User: The target is a pentatricopeptide repeat-containing protein from rosids, possibly just one domain of it, and the binder is a nanobody.

Target: MKSGLKVFDEIPKWNVVAWTSLIAGYVNNDCASEAIRVFKDMESLNVEPNEITLVNVHVACARSRDLGTGKLVHSRVHQLGYDPFVSNCNPNLVLATAIFNVYVKCSNLNTARDLFDKMPKRNLVAWN

Starting nanobody: QVQLQESGGGLVQPGGSLRLSCAASGSTSSIFVMGWYRQAPGKQRELVAAIPSNGFTHYADSVKGRFTISRDNAKNTVYLQMNSLKPEDTAVYYCTALDRAARKIYWGQGTQVTVSS

The two are predicted to dock like this:
């Protein structure tokens, strides 16, 4: 068993929960730029992010005012089927707010206005 | 290539302590996180603790306040101090490292920790 394992074909990956916890730790400890780097590492190792991952990365993008990364991660939300601005069934308001805040903090007010108009209506308290 | 060598596992009574060590050798310059996973019988591997090379430590909720991860950069060694051990901490503990430049995950062979009354 052990001698063949020097060339181990089925090396376990860090799972999405572990990656997300690491990213959230960086965000919660005011290390937004490193959180973004770790997210890129996660994807380069072919680990698919979940909604909690994407919330934390958007928080990091907003804090570091990184519009470019914010747009890329927003596009990933759409590609993965999580886009809260196009769903009419149980939209993730936390994710919607995190995405919206990227555009606000990065002073992309045209996009921020467009997203505000599409914000899930059940909890419409953000701009009043 | 990076090789990870764990040591320090064993049998301990509930409430006891153990200290695990993991020495990294080889091309270690682009390792940006080291940490510990564990796998209890019939369970999936779970992250226990992680220590970035120049960042904040991270712990699973189940071990927070009882376990402490630390790093000796001169020796390329990571430690896991495990205090107040419980039977549910019984598992094989794996050292792990993330290499940014190589885009690889390294694992040790594991060390058994058994907490039994």
């Amino acid at each position: 068993m052990k001698s063949g394992l020097k060339v181990f074909d089925e090396i376990p990956k860090w799972n999405v929960v572990a990656w997300t916890s690491l990213i959230a730790g960086y965000v919660n400890n005011d290390c937004a730029s490193e959180a973004i780097r770790v997210f890129k590492d996660m994807e380069s190792l072919n680990v698919e992010p979940n909604e909690i991952t994407l919330v934390n990365v958007h928080v990091a993008c907003a804090r570091s005012r990184d519009l470019g990364t914010g747009k890329l991660v927003h596009s990933r939300v759409h590609q993965l089927g999580y886009d809260p601005f196009v769903s009419n069934c149980n939209p993730n308001l936390v994710l919607a707010t995190a995405i919206f805040n990227v555009y606000v903090k990065c002073s992309n007010l045209n996009t921020a206005r467009d997203l505000f108009d599409k914000m899930p209506k059940r909890n419409l308290v953000a701009w009043n | 290539q990076v090789q990870l060598q764990e040591s320090g596992g064993g049998l301990v009574q509930p409430g006891g302590s153990l200290r695990l060590s993991c020495a990294a050798s080889g091309s270690t310059s682009s390792i940006f996180v080291m940490g510990w996973y564990r796998q209890a019988p019939g369970k999936q591997r779970e992250l226990v603790a992680a220590i970035p090379s120049n960042g904040f430590t991270h712990y699973a909720d189940s071990v927070k306040g009882r376990f402490t991860i630390s790093r000796d950069n001169a020796k390329n060694t990571v430690y896991l101090q495990m205090n107040s051990l419980k039977p549910e901490d019984t598992a094989v503990y794996y050292c792990t490292a993330l290499d940014r430049a190589a885009r690889k995950i390294y694992w040790g062979q594991g060390t058994q920790v058994t907490v039994s009354s």

Where does the nanobody sit?

Advisor: It covers a target loop, I11 to N15, and a helical surface that includes W19, L22, Y26, E34 and D41. Numbering runs sequentially along each chain, without an antibody scheme. All structures and binding changes here are computed predictions, not measurements.

User: The first mutant is R100->E in the binder's CDR3. The arginine forms salt bridges with target E34 and D41 and lies against R37. Is the mutant predicted to outperform the starting design?

Advisor: No, it is predicted to underperform. It has no reliable modelled placement, so its contacts are unknown. Glutamate probably faces repulsion from the carboxylates that attract arginine.

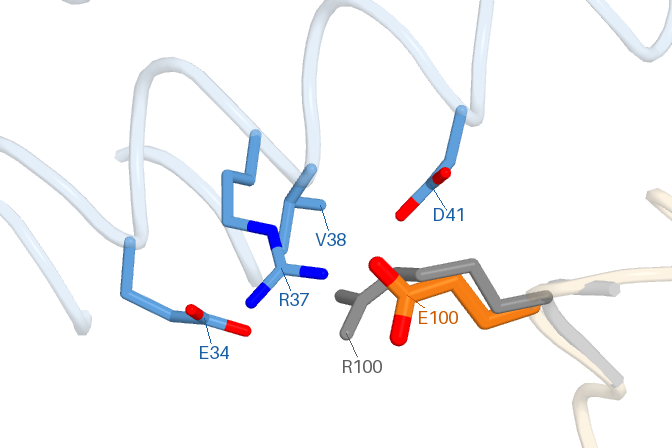
R100->E overlaid on the starting pose near target E34, R37 and D41, with the old side chain gray, the new one orange and target residues blue. Dashes in these pictures mark polar contacts in a single prediction; the text goes by what most predictions agree on, which may be fewer bonds.

User: Next, V33->Y, L98->I and R100->Y together. Binder V33 touches target W14, L98 touches W14 and W19, and R100 has its salt bridges. Would this bind better or worse than the starting design?

Advisor: Worse, by prediction, and its position is uncertain. Losing the positive charge may contribute, but the substitutions cannot be judged separately.

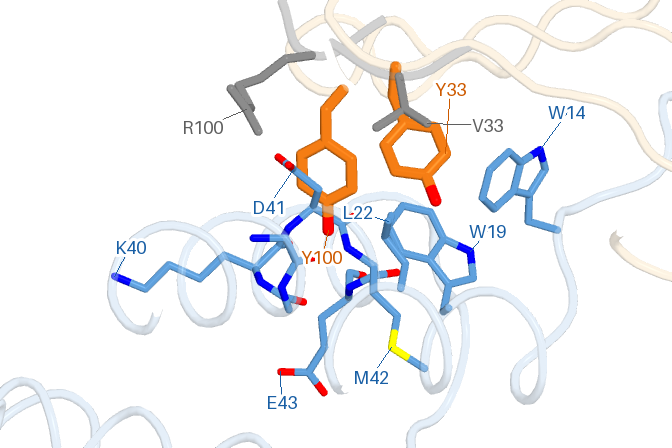
R100->Y and V33->Y overlaid on the starting pose, with target W14, W19, L22 and D41.

User: Binder H58, in CDR2, rests against target S21. Following H58->I, how does binding compare?

Advisor: It is predicted to bind far better, and this mutant becomes the current lead. I58 keeps S21 and also reaches L22, so a branched hydrocarbon probably suits this patch better than a polar ring. Elsewhere, binder F32 leaves target D41 and gains Y26, E34 and V38, while binder L47 loses W14 and I105 loses K13. Some of the benefit may come from that resettling.

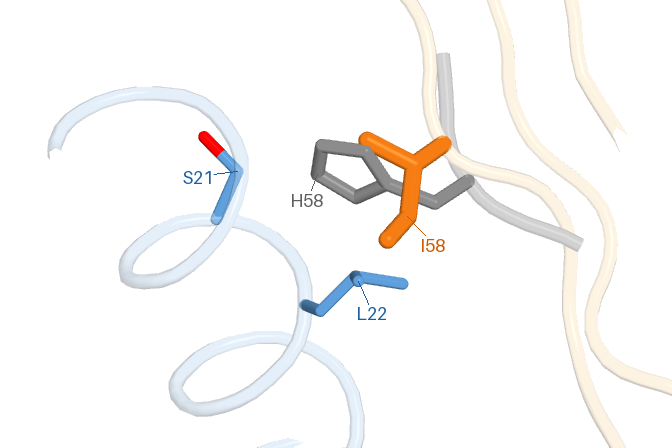
H58->I beside target S21 and L22.

User: In CDR1, F32 now lies against target Y26, E34 and V38. Does F32->R make a better binder?

Advisor: No, a worse one in the prediction. R32 forms a salt bridge with target D41 but gives up the ring's contacts, and binder R100 loses its bridges to E34 and D41. The arginines plausibly compete for the same acidic patch.

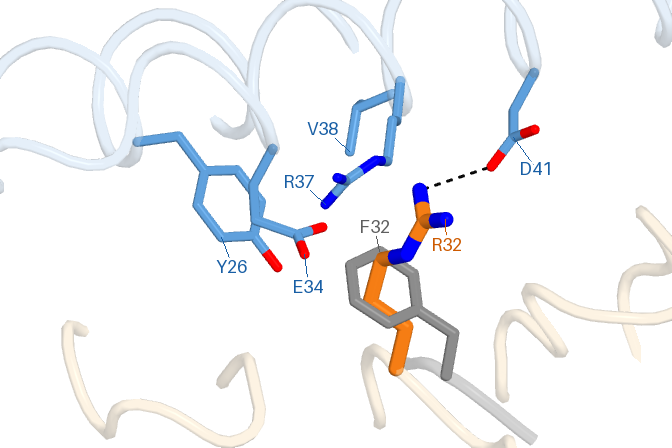
F32->R with target Y26, E34, V38 and D41.

User: Binder R100 pairs with target E34 and D41 in the current lead. Is R100->F likely to strengthen binding?

Advisor: No, it is expected to weaken it greatly, and no dependable complex emerges. Phenylalanine offers bulk but cannot pair with acids. Together with the glutamate result, this suggests that the positive charge matters.

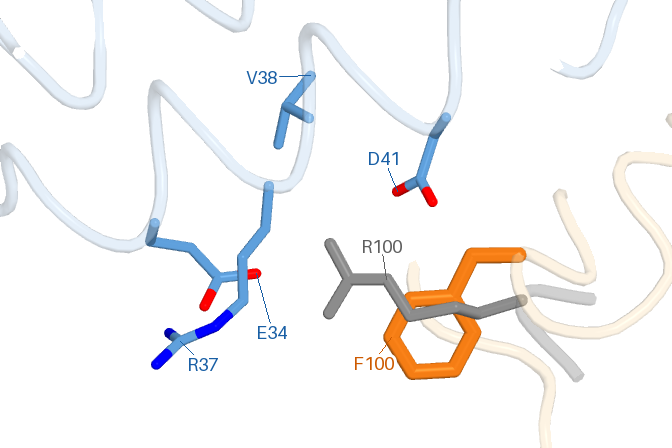
R100->F overlaid on the lead's pose, near target E34, R37 and D41.

User: Take P52->W, F56->L and I58->V in CDR2. P52 touches target Y26, F56 covers G25, Y26 and N29, and I58 meets S21 and L22. Does this mutant bind more tightly or more loosely than the current lead?

Advisor: Much more loosely, the prediction says, with no clear binding position. Tryptophan might crowd Y26, or valine might fall short of L22, but neither is tested alone.

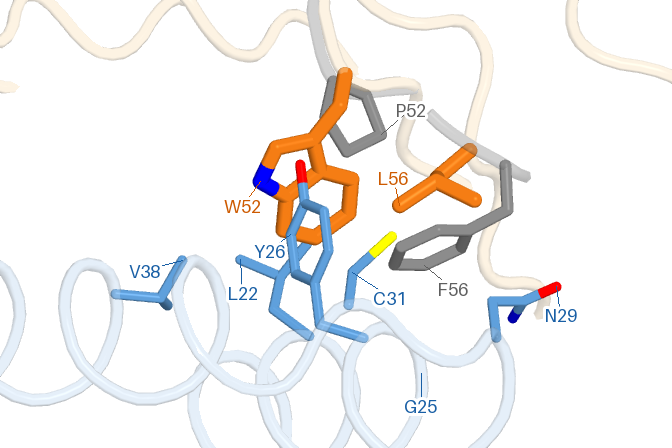
F56->L and P52->W overlaid on the lead's pose, with target G25, Y26 and N29.

User: In CDR3, L98 sits against target W14 and W19. Does the L98->R mutant outperform the current lead?

Advisor: No, it underperforms by a wide predicted margin, and its contacts cannot be trusted. Burying a long, charged side chain beside these tryptophans is probably costly, even with target D41 nearby.

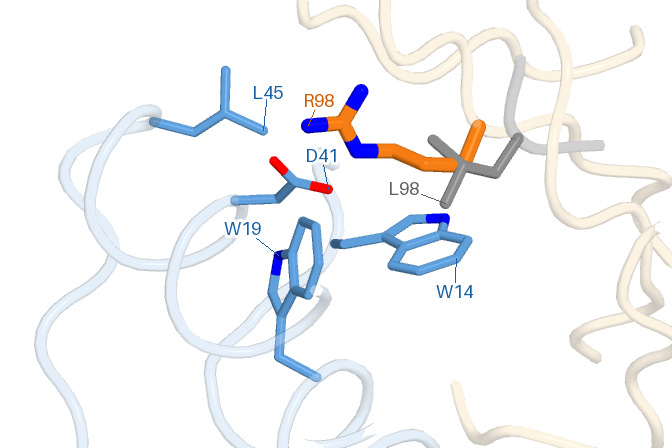
L98->R among target W14, W19, D41 and L45.

User: Now N54->D, R100->K and I105->P. Binder N54 hydrogen-bonds to target Y26, R100 bridges to E34 and D41, and I105 touches W14 and L45. Would binding be better or worse?

Advisor: Far worse than the current lead, as computed, and the placement is unreliable. Lysine keeps the charge but lacks arginine's broad hydrogen-bonding group, and proline could distort CDR3. These remain guesses, since all the substitutions arrive together.

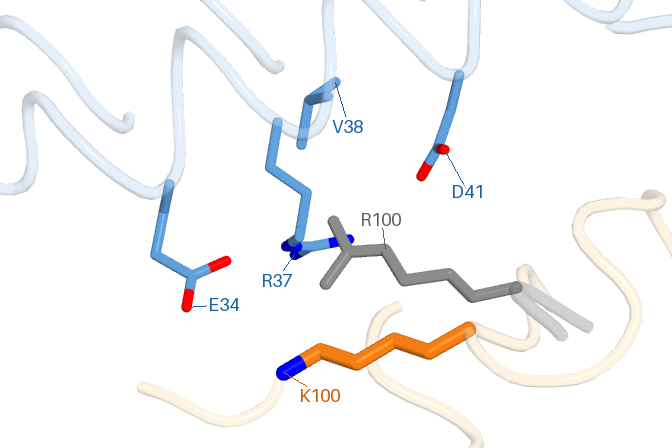
R100->K near target E34, R37 and D41.

User: Binder F56 covers target G25, Y26 and N29, I58 meets S21 and L22, and K104 only grazes L45. Following F56->A, I58->L and K104->Y, how does the mutant compare with the current lead?

Advisor: It is predicted to bind far worse, without a convincing arrangement on the target. Alanine removes most of the side chain covering that helix, and leucine branches differently from isoleucine. Either could matter, as could the new tyrosine.

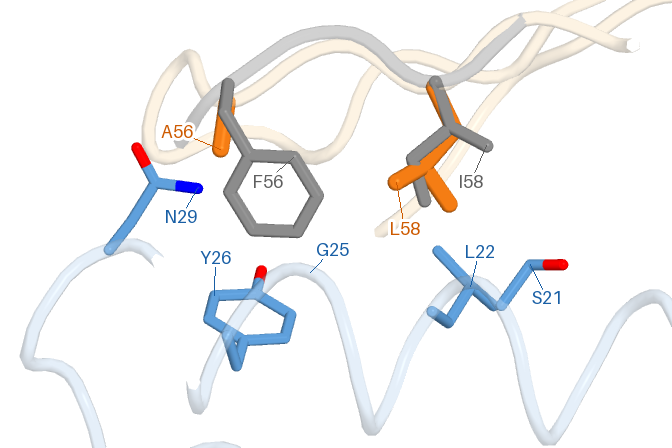
I58->L and F56->A overlaid on the lead's pose, with target S21, L22, G25, Y26 and N29.

User: Binder V33 touches target W14. Does V33->F alone make a better binder?

Advisor: No, a much worse one by prediction, and the modelled complex is doubtful. The space beside W14 probably cannot take a ring, which also fits the earlier mutant carrying tyrosine here.

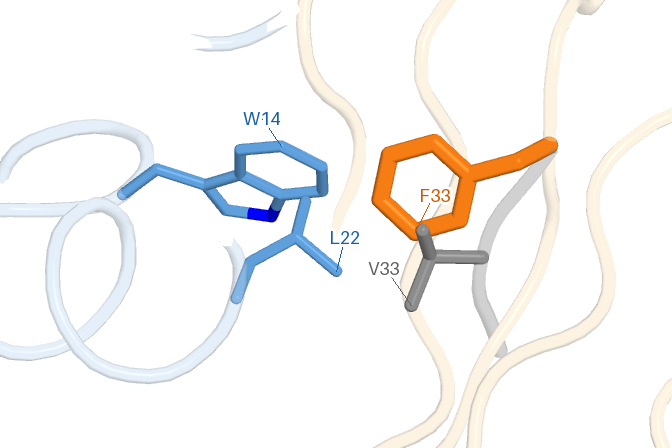
V33->F beside target W14 and L22.

User: Binder N54 makes a hydrogen bond to target Y26. Is N54->W likely to strengthen binding?

Advisor: No, a large predicted weakening follows, and where the nanobody sits is unresolved. Tryptophan probably cannot reproduce the small polar group's bond to Y26 and may be too bulky.

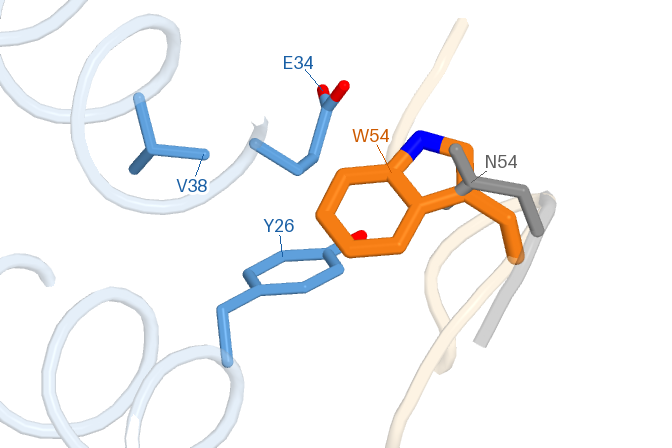
N54->W overlaid on the lead's pose, near target Y26, E34 and V38.

User: Back to binder L98, against target W14 and W19. Does L98->H bind more tightly or more loosely than the current lead?

Advisor: Neither; it is predicted to bind about as well, so leucine stays. H98 keeps both tryptophans and adds D41. A flat ring seems to fit, though burying its polar atoms may cancel any gain.

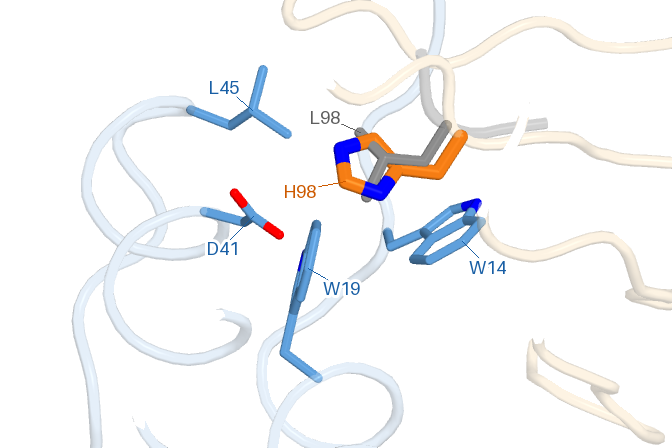
L98->H among target W14, W19, D41 and L45.

User: Does L98->F, replacing the same leucine beside W14 and W19, outperform the current lead?

Advisor: Yes, it is predicted to, and it becomes the current lead. F98 retains the tryptophans and extends to target D41 and L45, while binder N54 gains a backbone hydrogen bond with Y26. A larger nonpolar ring probably fills this hollow better than leucine, without the polarity of histidine or the charge of arginine.

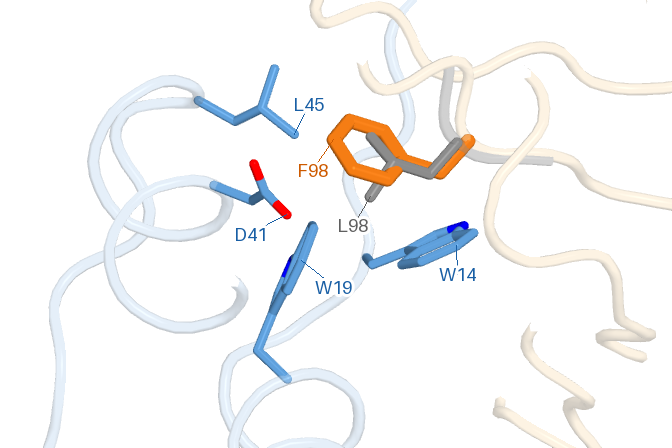
L98->F among target W14, W19, D41 and L45.

User: Next are P52->T, N54->D and F56->I. In the current lead, P52 touches target L22 and Y26, N54 hydrogen-bonds to Y26, and F56 lies over L22, G25 and Y26. Would this mutant bind better or worse?

Advisor: Better, as predicted, so the current lead takes all three substitutions. T52 and D54 each touch Y26 and hydrogen-bond to it, although the backbone bond at 54 is gone. I56 covers G25, Y26 and N29, and neither 52 nor 56 reaches L22 now. Small polar partners around the tyrosine may explain the gain, but no single substitution can be credited. N54->D also appears in an earlier losing mutant, so context evidently matters.

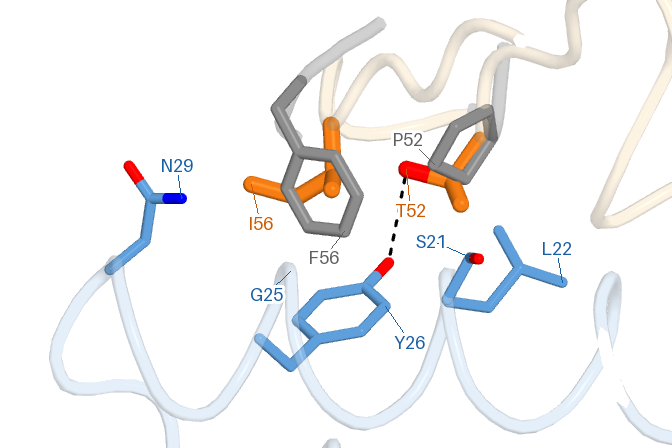
F56->I and P52->T with target L22, G25, Y26 and N29.

User: Binder V33 now touches both W14 and L22 of the target. Following V33->S, how does binding compare?

Advisor: The prediction is worse than the current lead. S33 keeps W14 but loses L22, and binder F32 picks up E34. Serine seems too small and polar for a gap where aromatic rings seem too large.

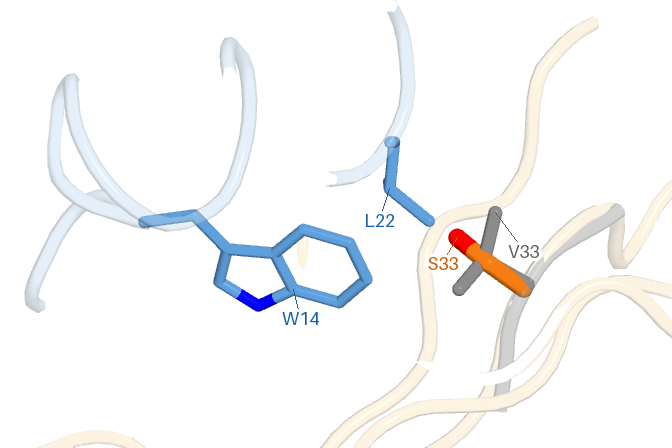
V33->S beside target W14 and L22.

User: In CDR3, I105 rests on target W14 and L45. Does I105->V make a better binder?

Advisor: No, predicted binding is about the same, and isoleucine stays. V105 keeps W14 but loses L45, while binder Y37 gains a hydrogen bond to the backbone of target N15. The changes may offset each other, or the L45 contact may matter little.

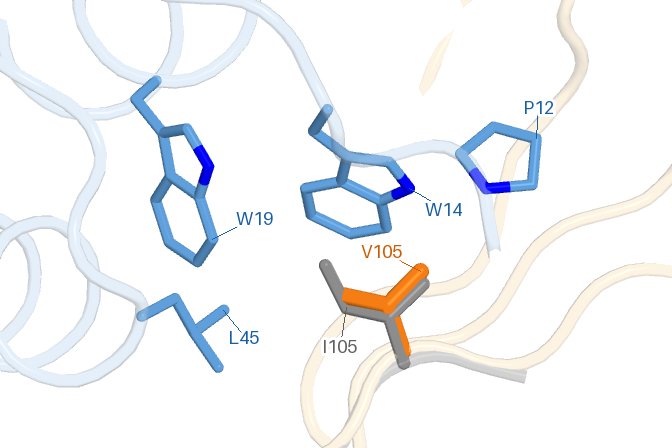
I105->V with target P12, W14, W19 and L45.

User: Which design is best overall?

Advisor: The one carrying H58->I, L98->F, P52->T, N54->D and F56->I. It is predicted to bind far better than the starting nanobody, and its interface is modelled with confidence.

Final nanobody: QVQLQESGGGLVQPGGSLRLSCAASGSTSSIFVMGWYRQAPGKQRELVAAITSDGITIYADSVKGRFTISRDNAKNTVYLQMNSLKPEDTAVYYCTAFDRAARKIYWGQGTQVTVSS

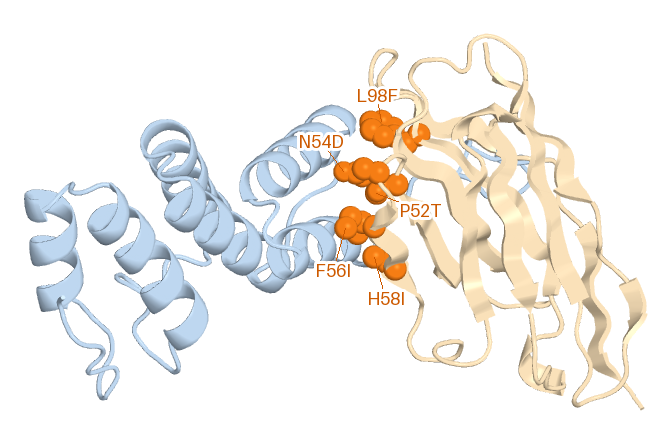
The whole final complex, with the target pale blue, the binder pale orange and side chains that differ from the start as orange spheres.

User: What does this target want from a binder?

Advisor: The predictions favor a snug, mostly nonpolar enclosure around target W14. That means a compact valine at binder 33, phenylalanine at 98 reaching W19 and L45, and isoleucine or valine at 105. Binder Y37, T96 and W107 also touch W14, and R45 and W107 meet target P12, though no mutant tests these positions.

Along the helices, they favor isoleucine at binder 58 against target S21 and L22, and phenylalanine at 32 against Y26 and V38. Target Y26 is best served by small hydrogen-bonding side chains at 52 and 54 with isoleucine at 56, a combination supported only as a set. The acidic patch of target E34 and D41 favors arginine at binder 100.

The predictions argue against an acidic or aromatic residue at binder 100, arginine at 32 or 98, a ring or serine at 33, and tryptophan at 54.